Designing a nanobody against the UPF0235 protein DKM22_03425

This site on the UPF0235 protein DKM22_03425, from Candidatus Melainabacteria, posed a problem of mixed chemistry. Hydrophobic side chains lay among acidic and basic residues and exposed backbone groups, so a binder had to cover the former without leaving the latter buried and unpaired.

Target sequence: MVNFLKETDKGLIIHLKIIPNSSKCDIVFEETFLKVKVTAQPIENKANKNLIEYLAKRLHRAKTSIQIVKGETSKEKTVFIEGMTSKDFIDQLS

Starting nanobody sequence: EVQLLESGGGEVQPGGSLRLSCAASGFTQNTLMMSWYRQAPGKQREWVSTILRNGRFYYAESVKGRFTISRDNAKNTLYLQMSSLRAEDTAVYYCAKLDAPPRPGYPTPPSWGQGTLVTVKP

Predicted complex (target, then binder):
């Protein structure tokens, strides 16, 4: 079990893996990390756009409050979400 | 200090059932998720199942349809109901818990139990 969440005084940092070409968007746990399934093809810009759009909708946050801060060209990404806590994030996954 | 105590392990015949328990001592309102892991002799520890604080749950493919994770919030206890057990399920089973940090910048590492041995006879 790895702690993939880091709270800051300005928001939440999330370490995740993106899985493109999925039948639906979803957030799942597998093994030691969080996976975010997106329906977009594995073309970097499309998958990243779909990731941000899905997270904004799923977490009830503005797209502009969600930033990919590391791994923009990688399947393993670090995402920052303004004003969110670890509890908020987990509670919204229902 | 938070402690996790697993119980319910033992010897069982192939096709048998066991229910594992993990009693969490301490405050669990801050808990984000709880998990079961297992480690067979000579192998790396592997993930079995996770339940989130909102009740969502997940299973490793190797145990889907045979194992059921649940928890009793009133007793602060995590369960793993195992059925249709096979020899390859023989392992020490560990409970793990991840809590939210008490404040920003103070990460909380996962807590682990000591494990309970499950032996499925050949």
């Amino acid at each position: 079990m790895v702690n993939f969440l880091k709270e800051t005084d300005k928001g939440l940092i999330i370490h995740l893996k993106i899985i493109p070409n999925s039948s639906k968007c979803d957030i799942v746990f597998e093994e030691t990390f969080l996976k975010v399934k997106v329906t977009a093809q594995p073309i970097e810009n499309k998958a990243n756009k779909n990731l941000i759009e899905y997270l904004a909708k799923r977490l009830h946050r503005a797209k502009t409050s969600i930033q990919i801060v590391k791994g923009e060209t990688s399947k393993e990404k670090t995402v920052f979400i303004e004003g969110m806590t670890s509890k908020d994030f987990i509670d919204q996954l229902s | 200090e938070v402690q996790l105590l697993e119980s319910g392990g033992g010897e069982v015949q192939p096709g048998g059932s066991l229910r594992l328990s993990c009693a969490a001592s301490g405050f669990t309102q801050n808990t984000l998720m709880m998990s079961w892991y297992r480690q067979a002799p000579g192998k790396q520890r592997e993930w079995v199942s996770t339940i989130l604080r909102n009740g969502r749950f997940y299973y490793a493919e190797s145990v889907k349809g045979r194992f059921t994770i649940s928890r009793d919030n009133a007793k602060n206890t995590l369960y793993l109901q195992m059925s249709s057990l096979r020899a390859e399920d023989t392992a020490v089973y560990y409970c793990a818990k991840l809590d939210a940090p008490p404040r920003p910048g103070y990460p909380t590492p996962p807590s682990w139990g000591q494990g309970t041995l499950v032996t499925v006879k050949p």

No affinity measurements support what follows; structures and outcomes alike are computed predictions. Residues are numbered sequentially along each chain, not by an antibody scheme. Each variant was made from, and compared with, the best design so far, called the template.

Y58N changed a CDR2 tyrosine that lay against Val28 and Phe29 in a target strand. The variant was predicted to bind better and became the template. Asn58 still touched Phe29 and now hydrogen-bonded to its backbone. The binder's Arg56 traded a salt bridge with target Asp26 for a hydrogen bond to the backbone of target Ile27, while the binder's Met33 left target Phe4 and Phe29. Pairing with the strand's backbone probably outweighed these losses.

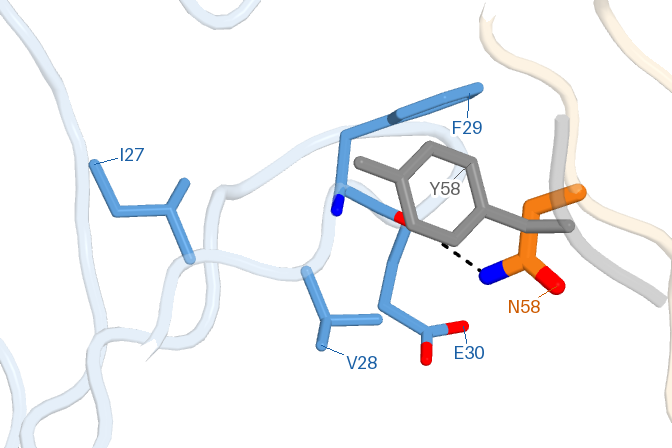
Y58N is shown beside target Ile27, Val28, Phe29 and Glu30, with the old side chain gray, the new one orange and the target's residues blue. Dashes in these pictures mark polar contacts in a single prediction; the text counts only contacts that most of the models share.

F57E put an acid in place of a CDR2 phenylalanine that only grazed target Phe29. The result was a large predicted loss. Glu57 made no lasting contact with the target, and the binder's Asn54 stopped packing against target Ile90, although some packing was gained elsewhere. The ring may have mattered mainly by supporting the shape of CDR2.

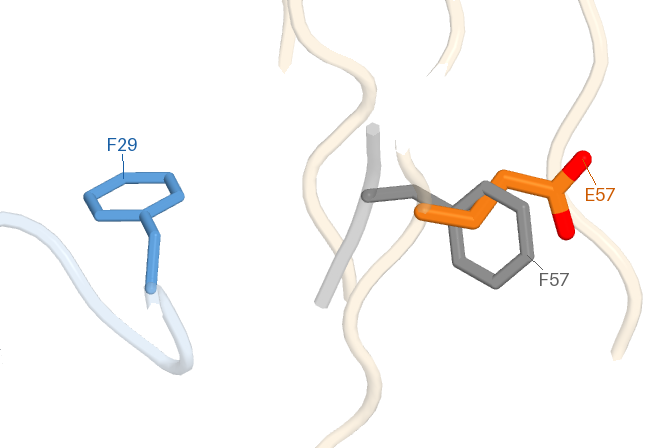
F57E is shown with target Phe29.

L52I exchanged the CDR2 leucine resting on target Phe29 and Ile90 for its isomer. This variant scored far below the template. Ile52 kept both partners, but the binder's Thr50 lost touch with Phe29. Since hydrophobicity hardly changed, branching closer to the backbone probably spoiled a close fit.

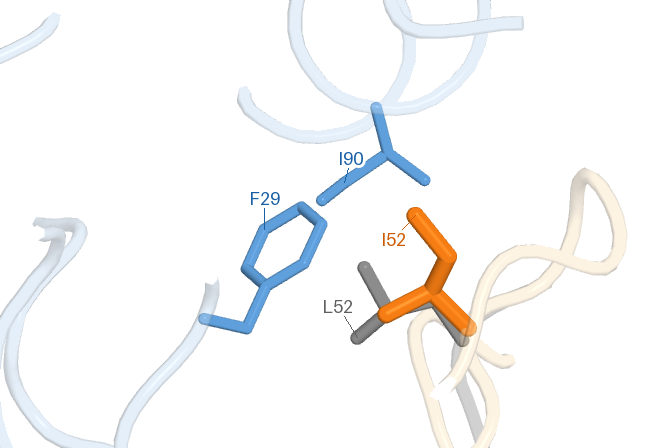
L52I is shown with target Phe29 and Ile90.

L52Y gave the same position, against target Phe29 and Ile90, an aromatic ring. It was predicted to be strongly deleterious, and the complex could not be modelled reliably. Tyrosine was plausibly too bulky for the space that leucine filled.

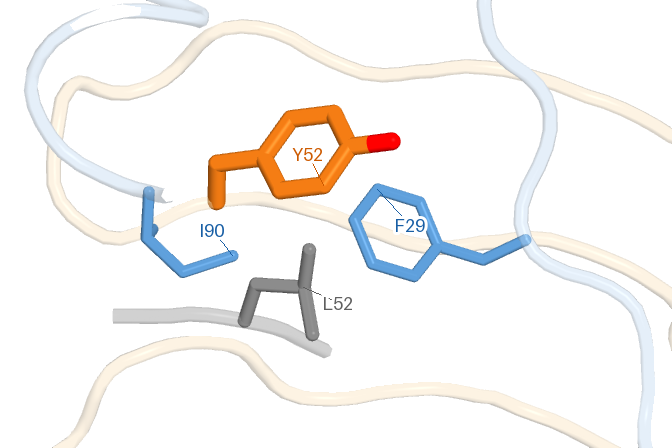
L52Y appears beside target Phe29 and Ile90.

T108S removed a methyl group from a CDR3 threonine that had no persistent target contact in the template. The mutation was predicted to be helpful and was carried forward. Ser108 had no regular partner either, so the contacts did not explain the gain.

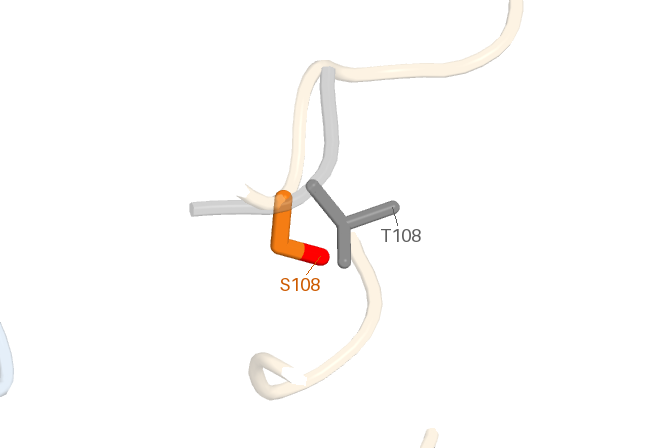
T108S is shown with no target residue near enough to draw.

L52K placed a positive charge where the binder's leucine met target Phe29 and Ile90. The variant was predicted to bind far worse, and its placement on the target was uncertain. Burying an amine against these nonpolar side chains would probably cost it its hydration with little in return.

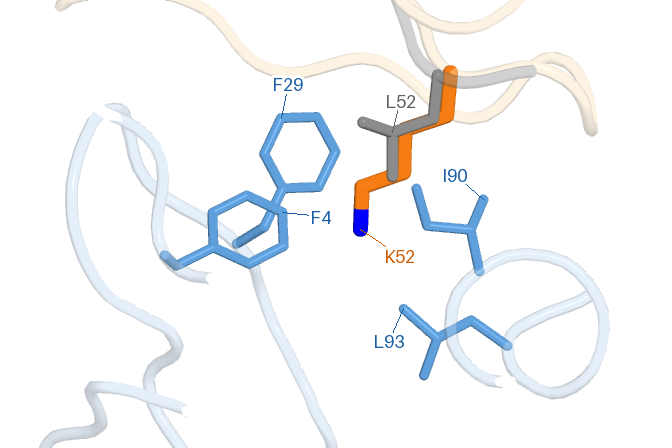
L52K is laid onto the template's pose, with target Phe4, Phe29, Ile90 and Leu93.

L32Y enlarged a CDR1 leucine that leaned on Ser86, Lys87 and Ile90 of the target's last helix. A large predicted loss followed, with no dependable model of the complex. The longer, rigid ring may not have fitted against the helix.

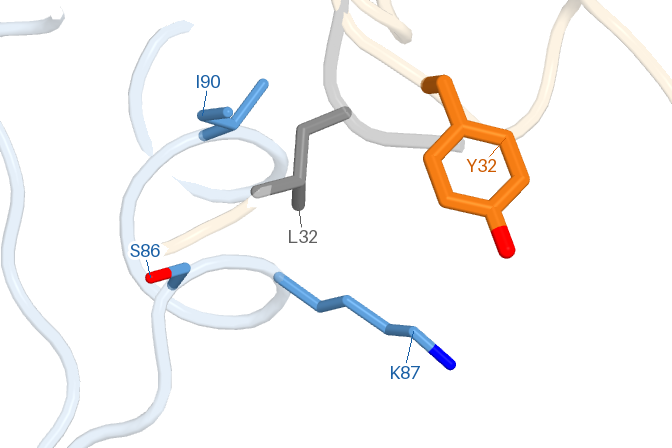
L32Y is overlaid on the template's pose, with target Ser86, Lys87 and Ile90.

P110F replaced a CDR3 proline that touched target Met1. It scored far below the template. The nanobody sat differently on the target, with Phe110 against target Phe4 and Glu31. Added bulk, or the loss of proline's backbone restraint, may have upset the arrangement around Met1.

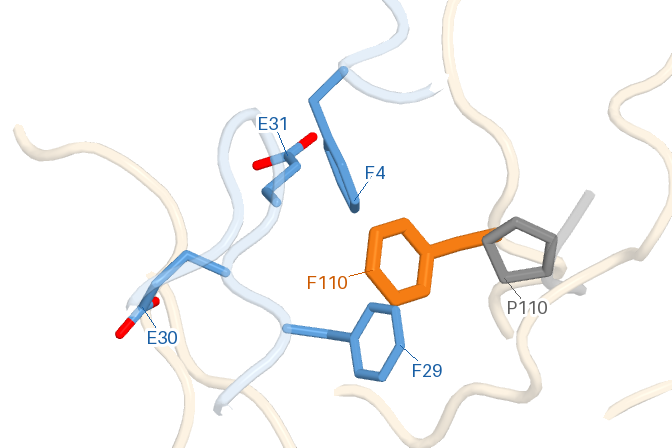
P110F is shown with the old binder laid onto the new pose, beside target Phe4, Phe29, Glu30 and Glu31.

G105K added a long basic side chain to a CDR3 glycine that brushed target Glu7, Thr8 and Asp9. The mutation was predicted to be very harmful. Lys105 lay against Asp9 but formed no salt bridge. The loop may have depended on glycine's small size or backbone freedom.

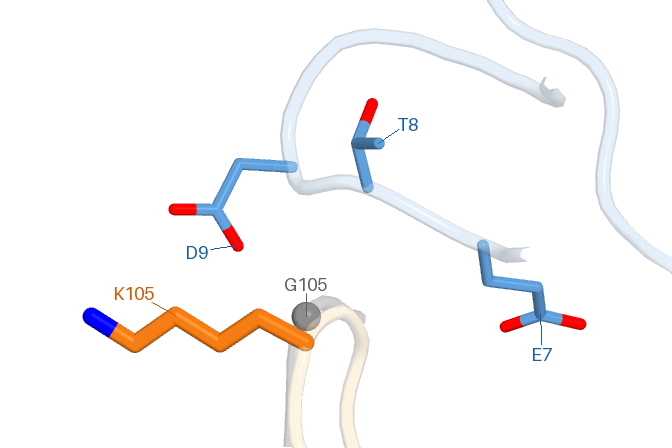
G105K is shown with target Glu7, Thr8 and Asp9.

F57R introduced a base at the CDR2 position whose ring lightly touched target Phe29. This variant was predicted to bind much worse. Arg57 found no stable partner on the target. The binder's Tyr37, Pro104 and Gly105 gained contacts near the target's N-terminus, but its Thr50 and Arg56 lost their packing against target Phe29 and Leu93, respectively. With both charges disfavored, a structural role for Phe57 seemed the likelier explanation.

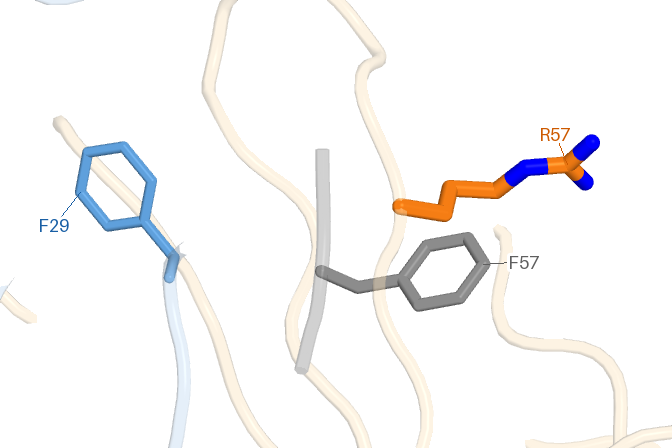
F57R appears beside target Phe29.

L98I moved the branch point of a CDR3 leucine that contacted target Met1 and Asn3. The predicted loss was large. Ile98 touched target Val2 instead, and the binder's Met33 also lost Met1, though its Gly105 gained a backbone hydrogen bond with target Glu7. Poorer enclosure of Met1 was the likely cost.

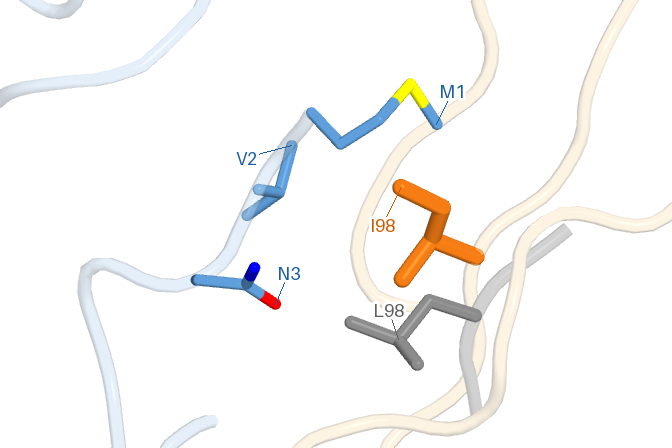
L98I is shown with target Met1, Val2 and Asn3.

L52D set a short acid in place of the leucine against target Phe29 and Ile90. It was predicted to be highly deleterious and gave no trustworthy binding geometry. A carboxylate probably suited this nonpolar patch no better than an amine did, and the position appeared to need both leucine's hydrophobicity and its shape.

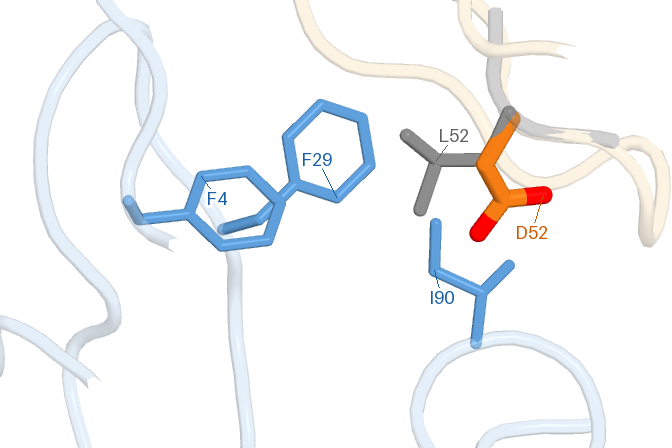
L52D is laid onto the template's pose, with target Phe4, Phe29 and Ile90.

N54V changed a CDR2 asparagine that hydrogen-bonded to the backbone of target Ile90 and touched both that residue and Ser94. The variant scored above the template and took its place. Val54 gave up the hydrogen bond but nestled against target Ile90, Asp91, Leu93 and Ser94. Broader nonpolar coverage of the helix end probably made up for this, and for the packing lost between binder Leu32 and target Ile90 and between binder Arg53 and target Lys87.

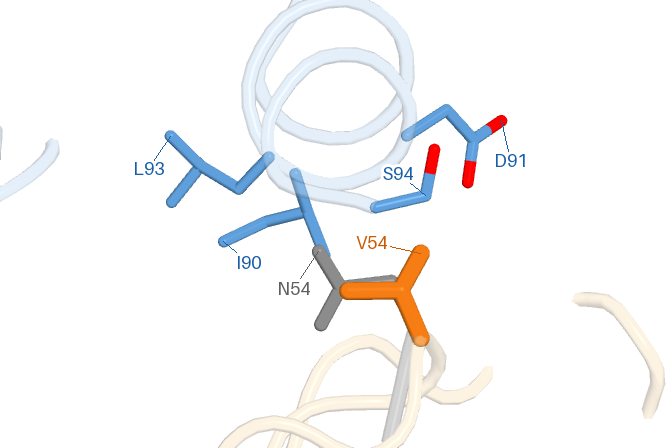
N54V is shown with target Ile90, Asp91, Leu93 and Ser94.

R53Y replaced a CDR2 arginine that formed a salt bridge with target Asp91, touched Ile90 and sat near the like charge of Lys87. It was predicted to bind worse. Tyr53 stayed against Ile90 and hydrogen-bonded to Lys87 and Asp91, while contacts elsewhere were both gained and lost. The salt bridge may have been worth more than those hydrogen bonds and the relief of repulsion.

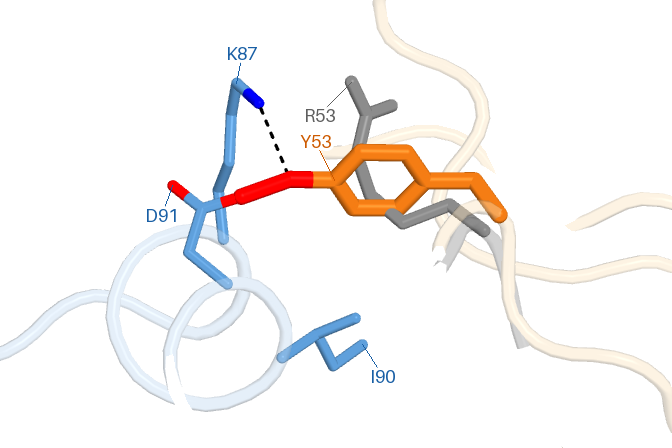
R53Y appears beside target Lys87, Ile90 and Asp91.

T50F swapped a CDR2 threonine lying against target Phe29 for an aromatic residue. It brought a large predicted loss. Phe50 still met Phe29, but the binder's Tyr37 lost its hydrogen bond to target Glu31, and its Met33 and Val54 came away from target Asn3 and Leu93, respectively. The ring probably wedged the surfaces apart.

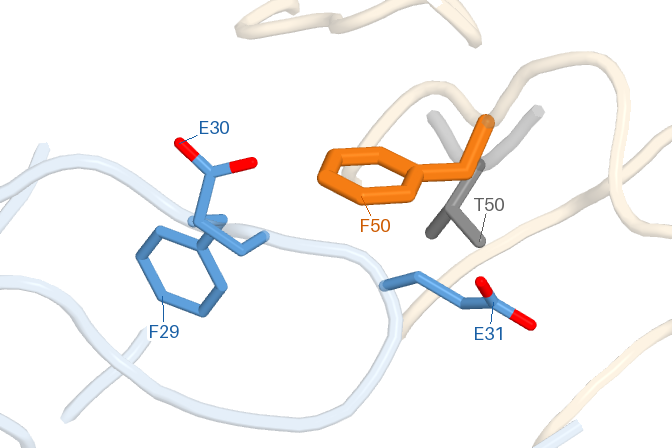
T50F is shown with target Phe29, Glu30 and Glu31.

S35V put a branched, nonpolar side chain at a CDR1 serine in marginal contact with target Met1. The variant scored far below the template, and no convincing complex emerged. Valine may have crowded its neighbors or removed a useful hydroxyl, but there were no reliable contacts to tell which.

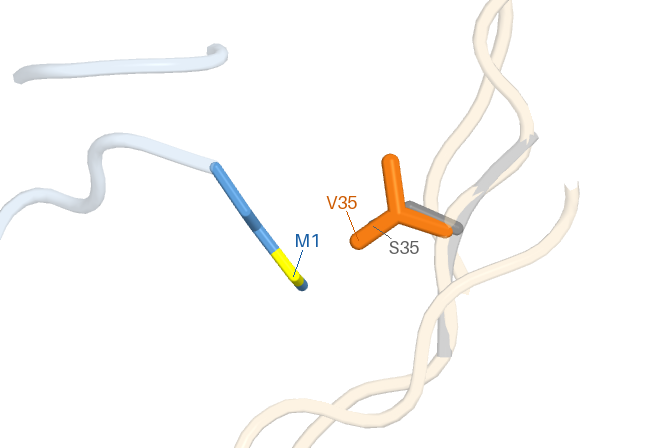
S35V is overlaid on the template's pose, with target Met1.

A96D introduced an acid at an alanine at the base of CDR3 that just reached target Met1. It was predicted to be very harmful and left the binding mode unresolved. A charge was probably hard to accommodate in the largely nonpolar surroundings of that methionine.

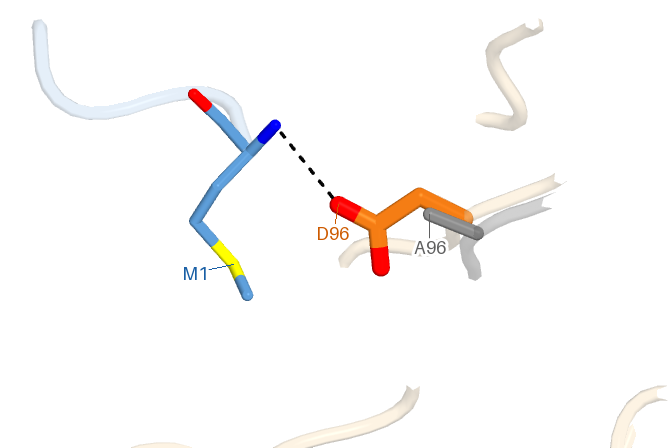
A96D is shown with target Met1.

The best design overall carried N54V/Y58N/T108S. It was predicted to bind far better than the starting nanobody, and its interface was modelled with confidence.

Final sequence: EVQLLESGGGEVQPGGSLRLSCAASGFTQNTLMMSWYRQAPGKQREWVSTILRVGRFNYAESVKGRFTISRDNAKNTLYLQMSSLRAEDTAVYYCAKLDAPPRPGYPSPPSWGQGTLVTVKP

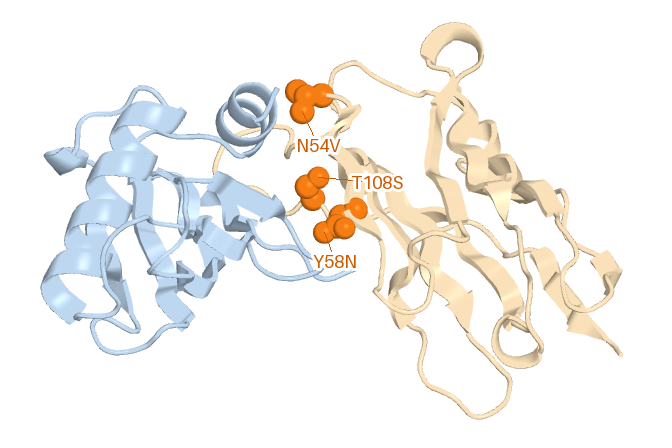
The whole final complex is shown with the target pale blue, the binder pale orange and the side chains of N54V/Y58N/T108S as orange spheres.

The predictions favored a binder that fitted closely over the target's Phe29 and Ile90, with leucine at binder position 52 and the small Thr50 nearby. Along the target's last helix they favored leucine at binder position 32, a compact hydrophobe such as valine at 54, and arginine at 53 to pair with target Asp91. Along the strand they favored polar side chains, with the binder's Asn58 and Arg56 hydrogen-bonding to the backbones of target Phe29 and Ile27. The target's Met1 formed another anchor, enclosed by the binder's Met33, Tyr37, Leu98, Pro110 and Trp112.

The predictions weighed against aromatic bulk at binder positions 32, 50, 52 and 110, charge at 52, 57 and 96, and branching next to the backbone at 35, 52 and 98. They also favored serine at 108 and keeping the binder's Ser35, Phe57, Ala96 and Gly105, so little contact with the target did not mean that a position was free to change.